# Tuning a minibinder against an NlpC/P60 domain protein

The target was an NlpC/P60 domain-containing protein from Eubacteriales, possibly represented here by just one domain. The binder was a helical miniprotein of 74 residues.

Target sequence: MAYVTWVTPATWDGKYPLPDLPAGKIWTGPYQNSEGTGYSCIGFARMVLDATYGRGSSLSKVSFSEVSPQDAFKNIKKGARVTFSRGGDQQHGLIVASKSSSGIKAYDCNVKDDNTISYYDLSWARMKEKYTGIIGGYNPSAR

Starting design: MSEEEKQALLEQIRRLMAEIREKGSRPLTRAEKEFYKAKYFASAREIAALTDDPEVLEALREMFRLVNKHFPVQ

This is the structural model for those sequences.
């Protein structure tokens, strides 16, 4: 079972990971929505946001050479879908499961390059090491 | 799952990985990369649906690393 099949966000208990998508489980896609067909990290993050809060306001592009990750995340809320650049046209998408003064709890797929779901702490310092900036995403819709 | 069934799945994964390496041995168009990514992800999902055996699942992770290496699309 590689994709979410459960009920609308109104029945979601607000907890990550999603019940059928625990850390360690393999997930590849496809997931299709109005943005297209997504695989791996992009598809997973699209699917999770759509199944939970839905897309709210779009995120601004930010370079981590100009703005610290912590400052860039000032207006990014729990449940947001964030798409990072890695440089060289490489991207990574994830879900912000929670946010703290030291970083985020990330929920994503394929961060290990093996299409497994991960649920892990990502400090601001580590975020800056891995990514060059934010290139897209959405805050959650109001619930 | 029997040991015989487990070894058959591992052999299937090894054959798929050899095929992935062959397809990735030459330059590919974006359309070809998308096609092979979808194809091999589908094959892997079929195997993953059959078992929770940790050795088979680890072999699948190795296969996914090859798919991501040879057919990098988003």
């Amino acid at each position: 079972m590689a994709y979410v099949t459960w009920v609308t966000p109104a029945t979601w208990d607000g907890k990550y990971p999603l019940p059928d998508l625990p850390a360690g489980k393999i997930w590849t896609g496809p997931y299709q929505n109005s943005e297209g067909t997504g695989y791996s990290c992009i598809g997973f993050a699209r699917m999770v946001l759509d199944a939970t809060y839905g897309r709210g306001s779009s995120l601004s592009k930010v370079s981590f050479s100009e703005v610290s990750p912590q400052d860039a995340f000032k207006n990014i809320k729990k449940g947001a879908r964030v798409t990072f650049s890695r440089g060289g046209d490489q991207q990574h998408g994830l879900i912000v499961a929670s946010k703290s003064s030291s970083g985020i709890k990330a929920y994503d797929c394929n961060v290990k390059d093996d299409n497994t779901i991960s649920y892990y702490d990502l400090s601001w310092a580590r975020m800056k090491e891995k990514y060059t900036g934010i290139i897209g995403g959405y805050n959650p819709s109001a619930r | 799952m029997s040991e015989e069934e487990k070894q058959a799945l591992l052999e299937q994964i090894r054959r798929l990985m050899a095929e992935i390496r062959e397809k990735g041995s030459r330059p590919l168009t974006r359309a070809e990369k998308e096609f092979y990514k979808a194809k091999y992800f589908a094959s892997a999902r079929e195997i993953a649906a059959l078992t929770d055996d940790p050795e088979v699942l680890e072999a699948l992770r190795e296969m996914f690393r090859l798919v991501n290496k040879h057919f990098p699309v988003q």

The starting design lay mostly against target loops. From its second helix, Phe41 rested on the target's Thr28, Tyr39 and Asn115, while Arg45 hydrogen-bonded to Thr28 and the Gly29 backbone. From its third helix, Leu60, Arg61, Phe64, Arg65 and Asn68 met the target around Ile26 and the loop from Asn110 to Thr116. The binder's last residue, Gln74, reached the target's Ile42.

All structures and outcomes here were predicted by computer, and none was measured. Each design was compared with the baseline, the best design up to that point.

## Ala38Thr

With Ala38Thr, in the binder's second helix, predicted binding was weaker. Alanine had only grazed the target's Tyr39, whereas threonine formed a hydrogen bond with it. Elsewhere, the binder's Gln74 lost contact with the target's Ile42. An added hydrogen bond was no guarantee of a better interface.

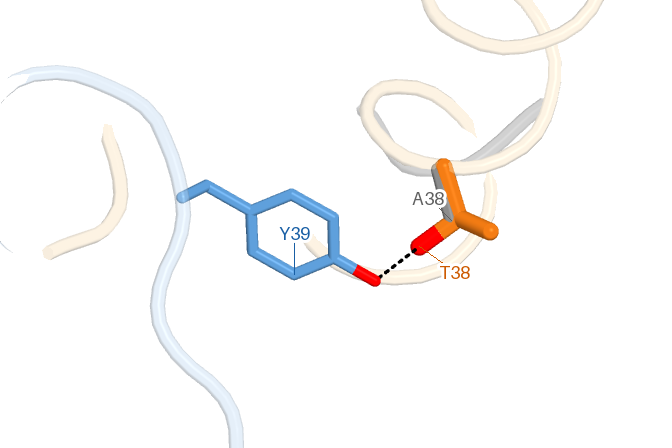
Ala38Thr beside the target's Tyr39, with the old side chain in gray, the new one in orange and target residues in blue. Dashes in these pictures mark polar contacts in a single prediction; the description keeps to bonds found in a majority of the models.

## Phe64Gly

The modelled interface deteriorated with Phe64Gly, in the third helix. The ring had lain against the target's Ile26, Thr28, Asp114 and Asn115, but glycine only brushed Asn115. The binder's Ala48 and Arg61 gained contacts with the target's Tyr3 and Ile26 respectively, while Gln74 left Ile42. Removing the side chain entirely probably left a gap, and glycine also tends to destabilize helices.

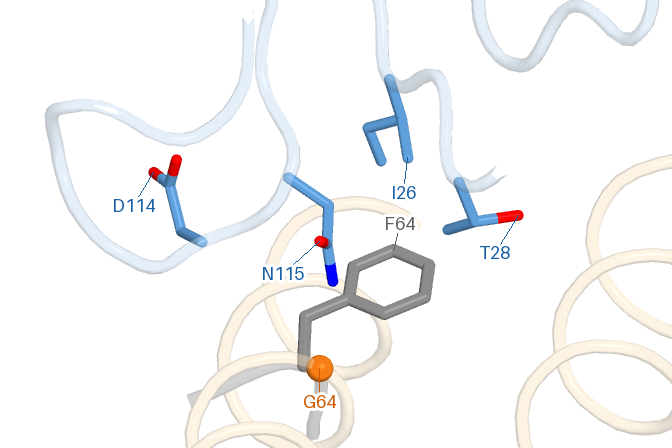
Phe64Gly with the target's Ile26, Thr28, Asp114 and Asn115.

## Arg61Met

Arg61Met, also in the third helix, underperformed badly in silico. Arginine had rested against the target's Asp114 and Thr116, and with methionine the binder could not be placed reliably. Methionine is long but uncharged, so a positive charge near Asp114 may have mattered.

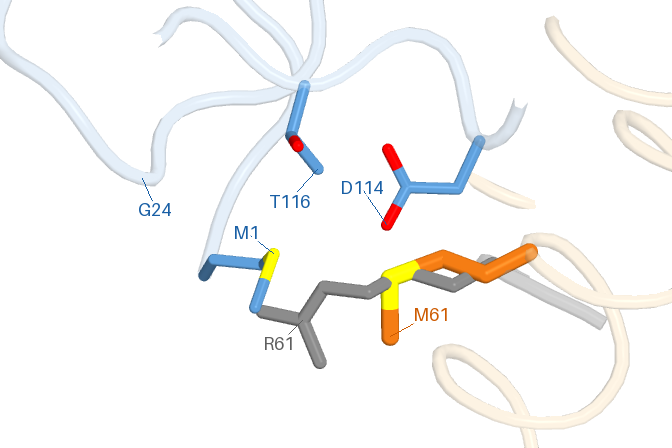
Arg61Met with the target's Met1, Gly24, Asp114 and Thr116.

## Leu57Pro

The Leu57Pro design was predicted to bind more weakly. Both residues made only glancing contact with the target's Ile26, so the contacts did not explain the loss. Proline lacks a backbone amide hydrogen and may have disturbed the binder's third helix.

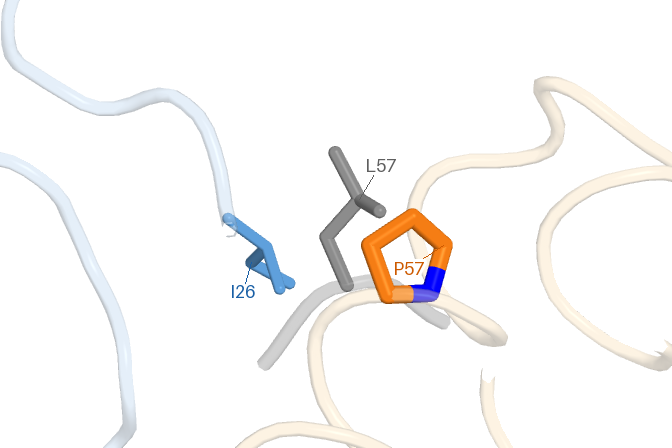
Leu57Pro near the target's Ile26.

## Ala38Asp

Ala38Asp left predicted binding about the same. Like threonine, aspartate replaced alanine's faint contact with a hydrogen bond to the target's Tyr39, and the binder's Gln74 again came off the target's Ile42. These shared changes could not explain why the two substitutions fared differently.

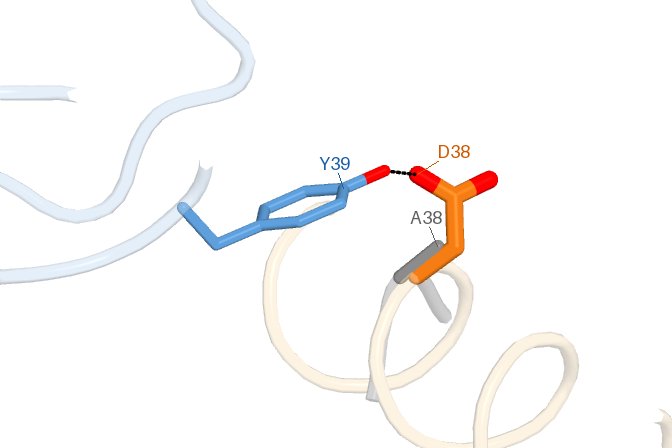
Ala38Asp beside the target's Tyr39.

## Arg61Leu

Predicted binding was far weaker with Arg61Leu. In place of arginine's contacts with the target's Asp114 and Thr116, there was no dependable binding arrangement to inspect. With both methionine and leucine faring so poorly, hydrophobic bulk seemed unable to replace arginine's reach and charged tip.

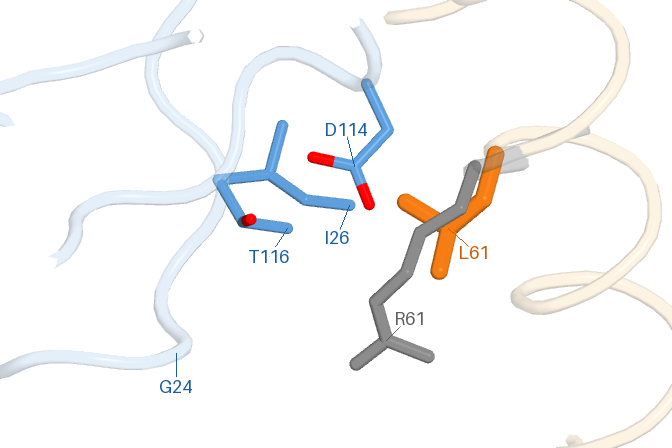
Arg61Leu with the target's Gly24, Ile26, Asp114 and Thr116.

## Phe41Pro

Phe41Pro, in the second helix, weakened predicted binding. Proline kept the contact with the target's Thr28 but lost those with Tyr39 and Asn115. The binder's Gln74 traded the target's Ile42 for a hydrogen bond to the Asp89 backbone. Proline was probably too short for this spot and may also have strained the helix.

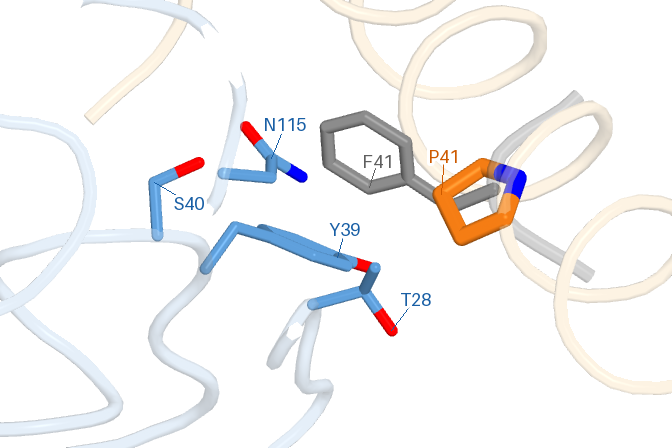
Phe41Pro with the target's Thr28, Tyr39, Ser40 and Asn115.

## Arg65Lys

Arg65Lys, in the third helix, made little difference in silico. Lysine still lay against the target's Asp114, although arginine's salt bridge to it was gone. That particular bridge appeared dispensable when the replacement was also long, flexible and positive.

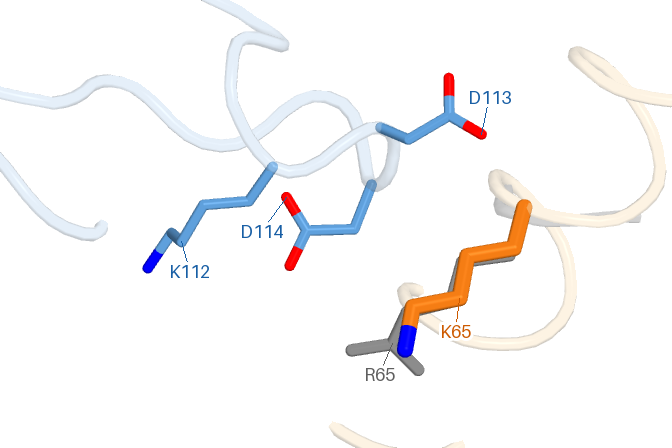
Arg65Lys with the target's Lys112, Asp113 and Asp114.

## Phe64Val

The modelled interface improved with Phe64Val, and this design became the baseline. Valine kept the contacts with the target's Asp114 and Asn115 while giving up Ile26 and Thr28.

Nearby, the binder's Arg45 gained a hydrogen bond to the target's Thr28 backbone. The binder's Arg61 moved from Thr116 to Ile26 and hydrogen-bonded to the Gly24 backbone, while Gln74 lost Ile42. A compact side chain may have let these neighbors settle while still covering the surface that glycine had left bare.

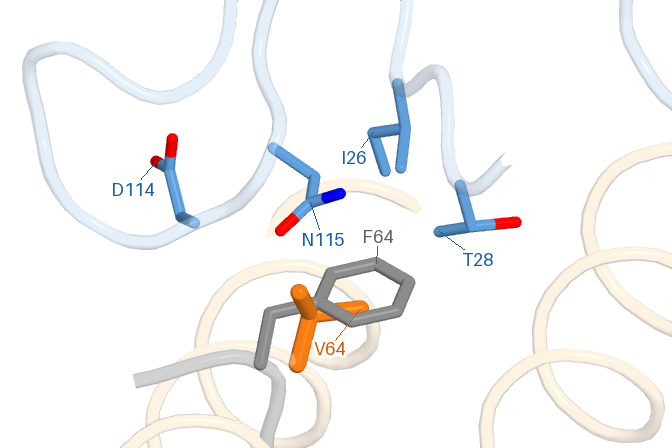
Phe64Val with the target's Ile26, Thr28, Asp114 and Asn115.

## Arg65His

Arg65His underperformed the new baseline in silico. Histidine touched the target's Asp113 as well as Asp114, but formed no salt bridge. Since lysine had managed without that bridge, the likelier problem was that a shorter, mostly neutral ring complemented these acidic residues poorly.

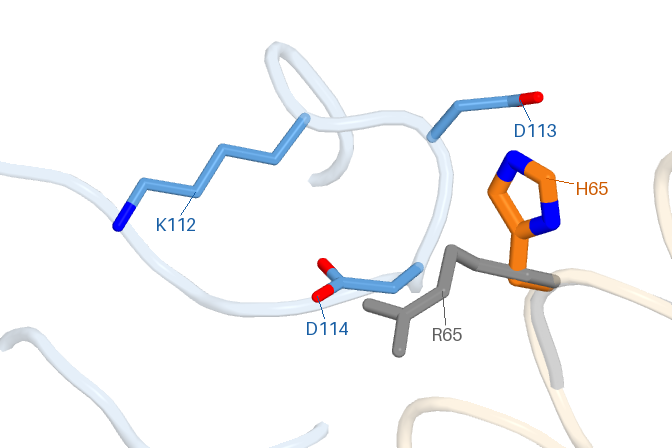
Arg65His with the target's Lys112, Asp113 and Asp114.

## Ala38Thr with Val64 in place

Ala38Thr, now made on the Val64 baseline, strengthened predicted binding and was carried forward. Alanine had been resting against the target's Tyr39, and threonine leaned on Pro30 instead. The binder's Lys37 and Val73 both took up contact with Tyr39, and Gln74 formed a backbone-to-backbone hydrogen bond with it. The binder's Arg45 lost its bond to the Thr28 backbone.

The same substitution had been unfavorable alongside Phe64. Its value therefore depended on context, perhaps because Val64 let the binder sit a little differently around the target's Tyr39.

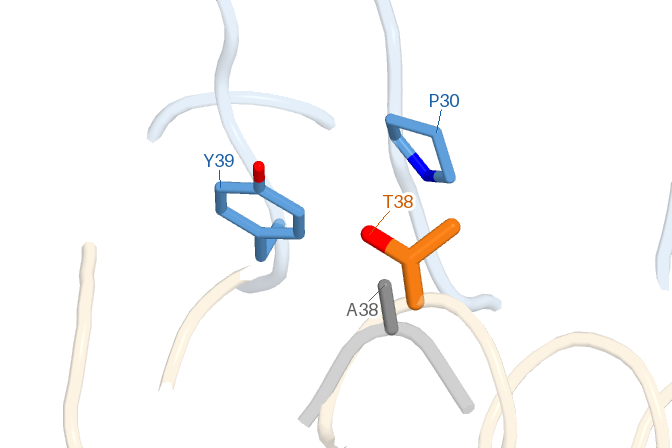
Ala38Thr with the target's Pro30 and Tyr39.

## Ala49Glu

Adding Ala49Glu to the second helix made predicted binding weaker. Alanine had no consistent contact with the target, and glutamate only skimmed its Met1. So small a change in contacts left the cause unclear.

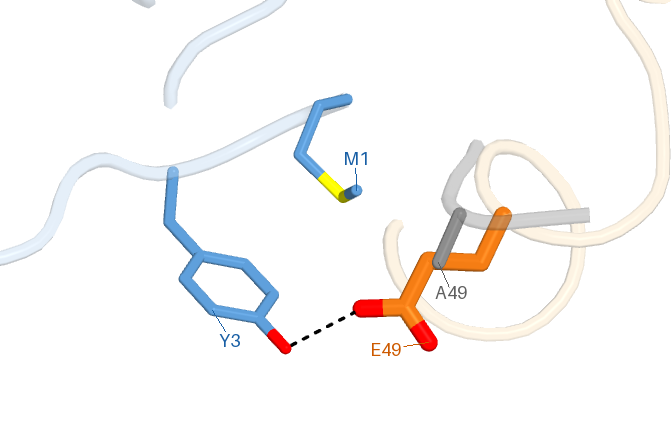
Ala49Glu near the target's Met1 and Tyr3.

## Glu4Ala

The modelled interface was essentially unchanged by Glu4Ala. This position lay in the binder's first helix, and neither side chain made lasting contact with the target, which fitted the neutral result.

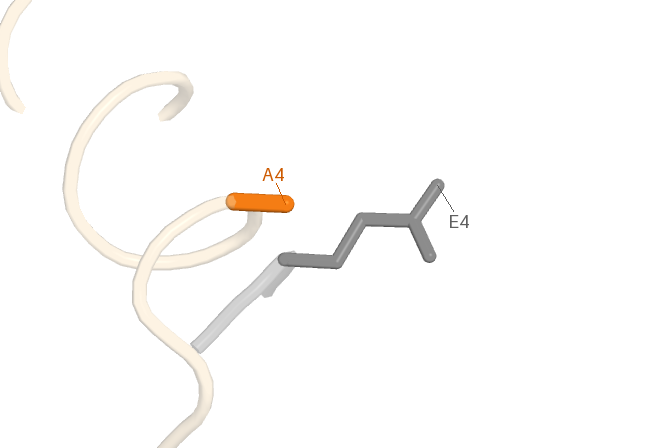
Glu4Ala, with no target residue close enough to draw.

## Asn68Asp

With Asn68Asp, in the third helix, the modelled interface deteriorated sharply. Asparagine had hydrogen-bonded to the target's Asn110, Asn115 and Asp113 backbone. Aspartate lost those bonds and stayed only loosely in touch with the area. The binder's Phe41 also lost the target's Tyr39, and Val64 lost Asp114, though Lys37 gained a hydrogen bond to Ser40.

Aspartate has nearly the same shape as asparagine, but it cannot ordinarily donate hydrogen bonds from its side chain. It also brought a negative charge close to the target's Asp113 and Asp114, and both changes probably hurt.

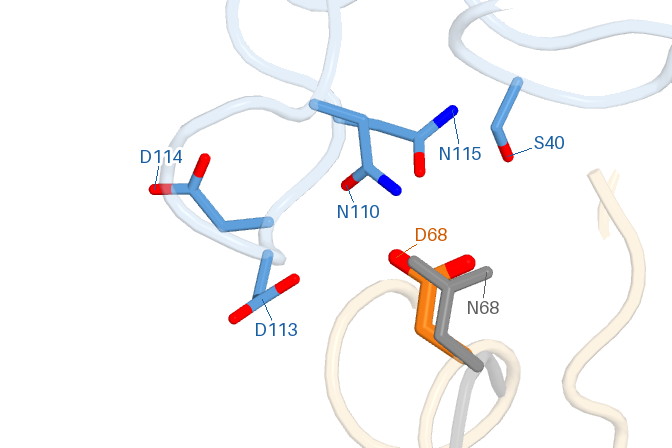
Asn68Asp with the target's Ser40, Asn110, Asp113, Asp114 and Asn115.

## Gln74Arg

Gln74Arg, at the binder's C-terminus, was predicted to bind more weakly. In the baseline, glutamine's backbone hydrogen-bonded to the backbone of the target's Tyr39 and Ser40, and the residue lay against Gln91. Arginine made only slight contact with the target's Thr37, Tyr39 and Ile42, and the binder's Thr38 came away from Pro30. The larger side chain may have kept the tail from seating properly.

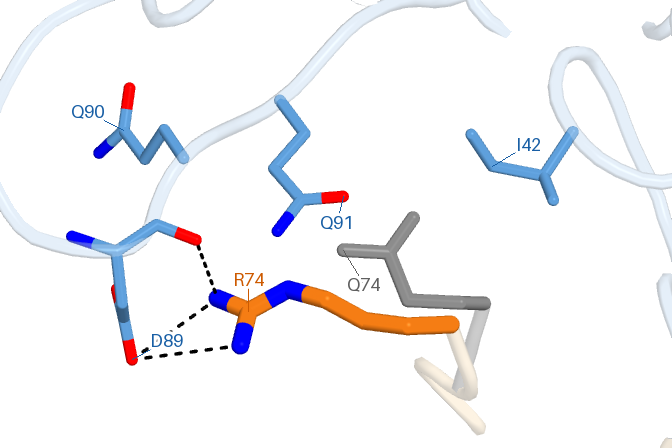
Gln74Arg with the target's Ile42, Asp89, Gln90 and Gln91.

## Gln74Tyr

Gln74Tyr made predicted binding much weaker. Tyrosine kept neither glutamine's backbone bonds nor any other stable contact with the target, and the binder's Thr38 again lost the target's Pro30. Together with arginine, it suggested that a bulky side chain can disrupt an interaction even when the bonds themselves come from the backbone.

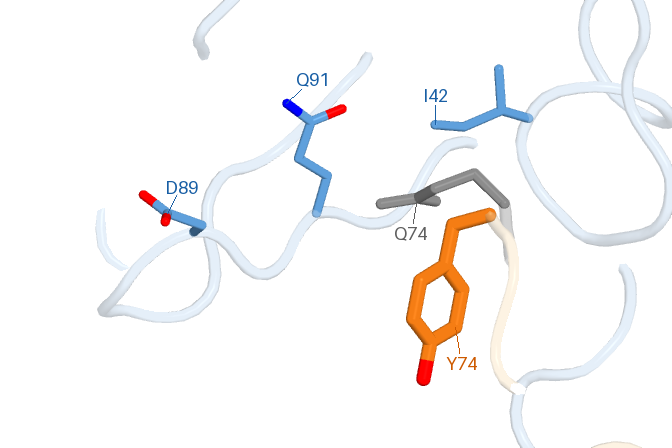
Gln74Tyr with the target's Ile42, Asp89 and Gln91.

## Phe41Met

Phe41Met outperformed the baseline in silico and was kept. Phenylalanine had been touching the target's Thr28 and Tyr39, whereas methionine lay between Thr28 and Asn115. The binder's Lys37 gained a hydrogen bond to the target's Ser40, Arg45 settled against Thr28, and Arg61 regained Thr116, although Thr38 lost Pro30.

Methionine offers hydrophobic reach that proline lacks, and more flexibility than an aromatic ring. That combination may have let it fit between the target's loops.

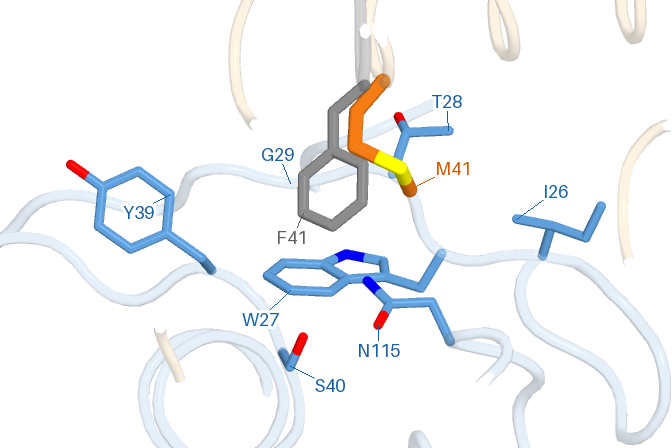
Phe41Met with the target's Ile26, Trp27, Thr28, Gly29, Tyr39, Ser40 and Asn115.

## Asn68Ala

The Asn68Ala design was predicted to bind far more weakly. Alanine's methyl group cannot reproduce asparagine's hydrogen bonds to the target's Asn110, Asn115 and Asp113 backbone, and no trustworthy placement of the binder emerged. Because alanine adds no charge, this suggested that losing the amide was damaging in itself.

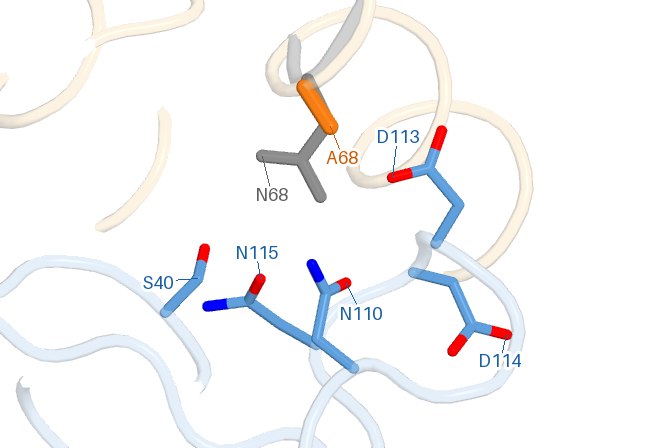
Asn68Ala, laid onto the earlier design's pose, with the target's Ser40, Asn110, Asp113, Asp114 and Asn115.

## Arg65Phe

Predicted binding weakened with Arg65Phe. Phenylalanine rested against the target's Asp113, giving up both the contact and the salt bridge with Asp114. As with histidine, a ring seemed a poor replacement for a flexible, positive side chain beside this acidic loop.

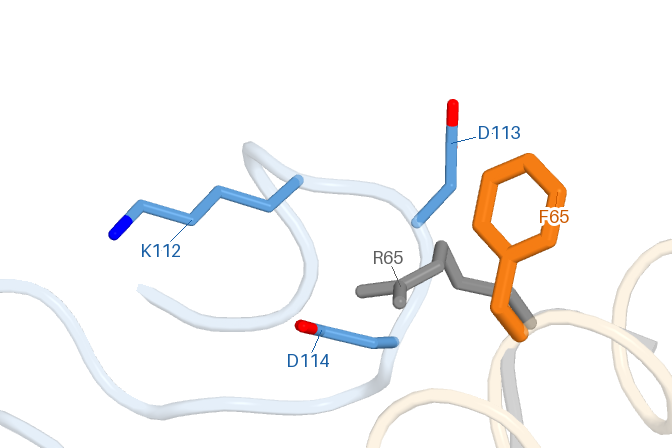
Arg65Phe with the target's Lys112, Asp113 and Asp114.

## The final design

The best design overall carried Ala38Thr/Phe41Met/Phe64Val. It was predicted to bind far more tightly than the starting design, and its interface was modelled with confidence.

Final design: MSEEEKQALLEQIRRLMAEIREKGSRPLTRAEKEFYKTKYMASAREIAALTDDPEVLEALREMVRLVNKHFPVQ

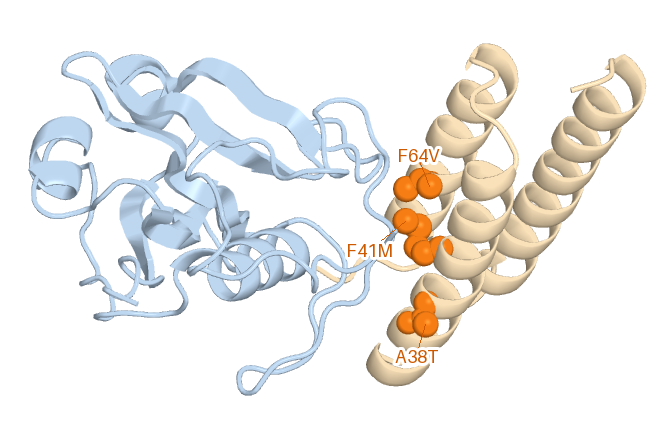
The whole final complex, with the target in pale blue, the binder in pale orange and the side chains that differ from the start as orange spheres.

## What this target wants from a binder

The predictions favored keeping a polar grip on the target's loop from Asn110 to Thr116. The binder's Asn68 supplied a neutral amide for hydrogen bonding, and Arg61 reached across the target's Ile26, Asp114 and Thr116. Every replacement tried at either position was heavily penalized. Binder position 65 suited a long, positive side chain beside the target's Asp114, with arginine and lysine performing similarly.

For packing, the predictions preferred flexible methionine at binder position 41, against the target's Thr28 and Asn115, and compact valine at 64, against Asp114 and Asn115. Threonine at 38 helped only once Val64 was present. The binder's Arg45 hydrogen-bonded to the target's Thr28 and Gly29 in both the starting and final models, though it was never varied.

At the other end of the final interface, the binder's Glu34, Lys37 and Val73 gathered around the target's Tyr39, while Gln74 made backbone hydrogen bonds with Tyr39, Ser40, Ile42 and Gly43. Glutamine was favored there over bulkier arginine or tyrosine.

Within the binder, the predictions argued against aspartate or alanine at 68, hydrophobic replacements at 61, rings at 65, glycine at 64, glutamate at 49, and proline at the helical positions 41 and 57.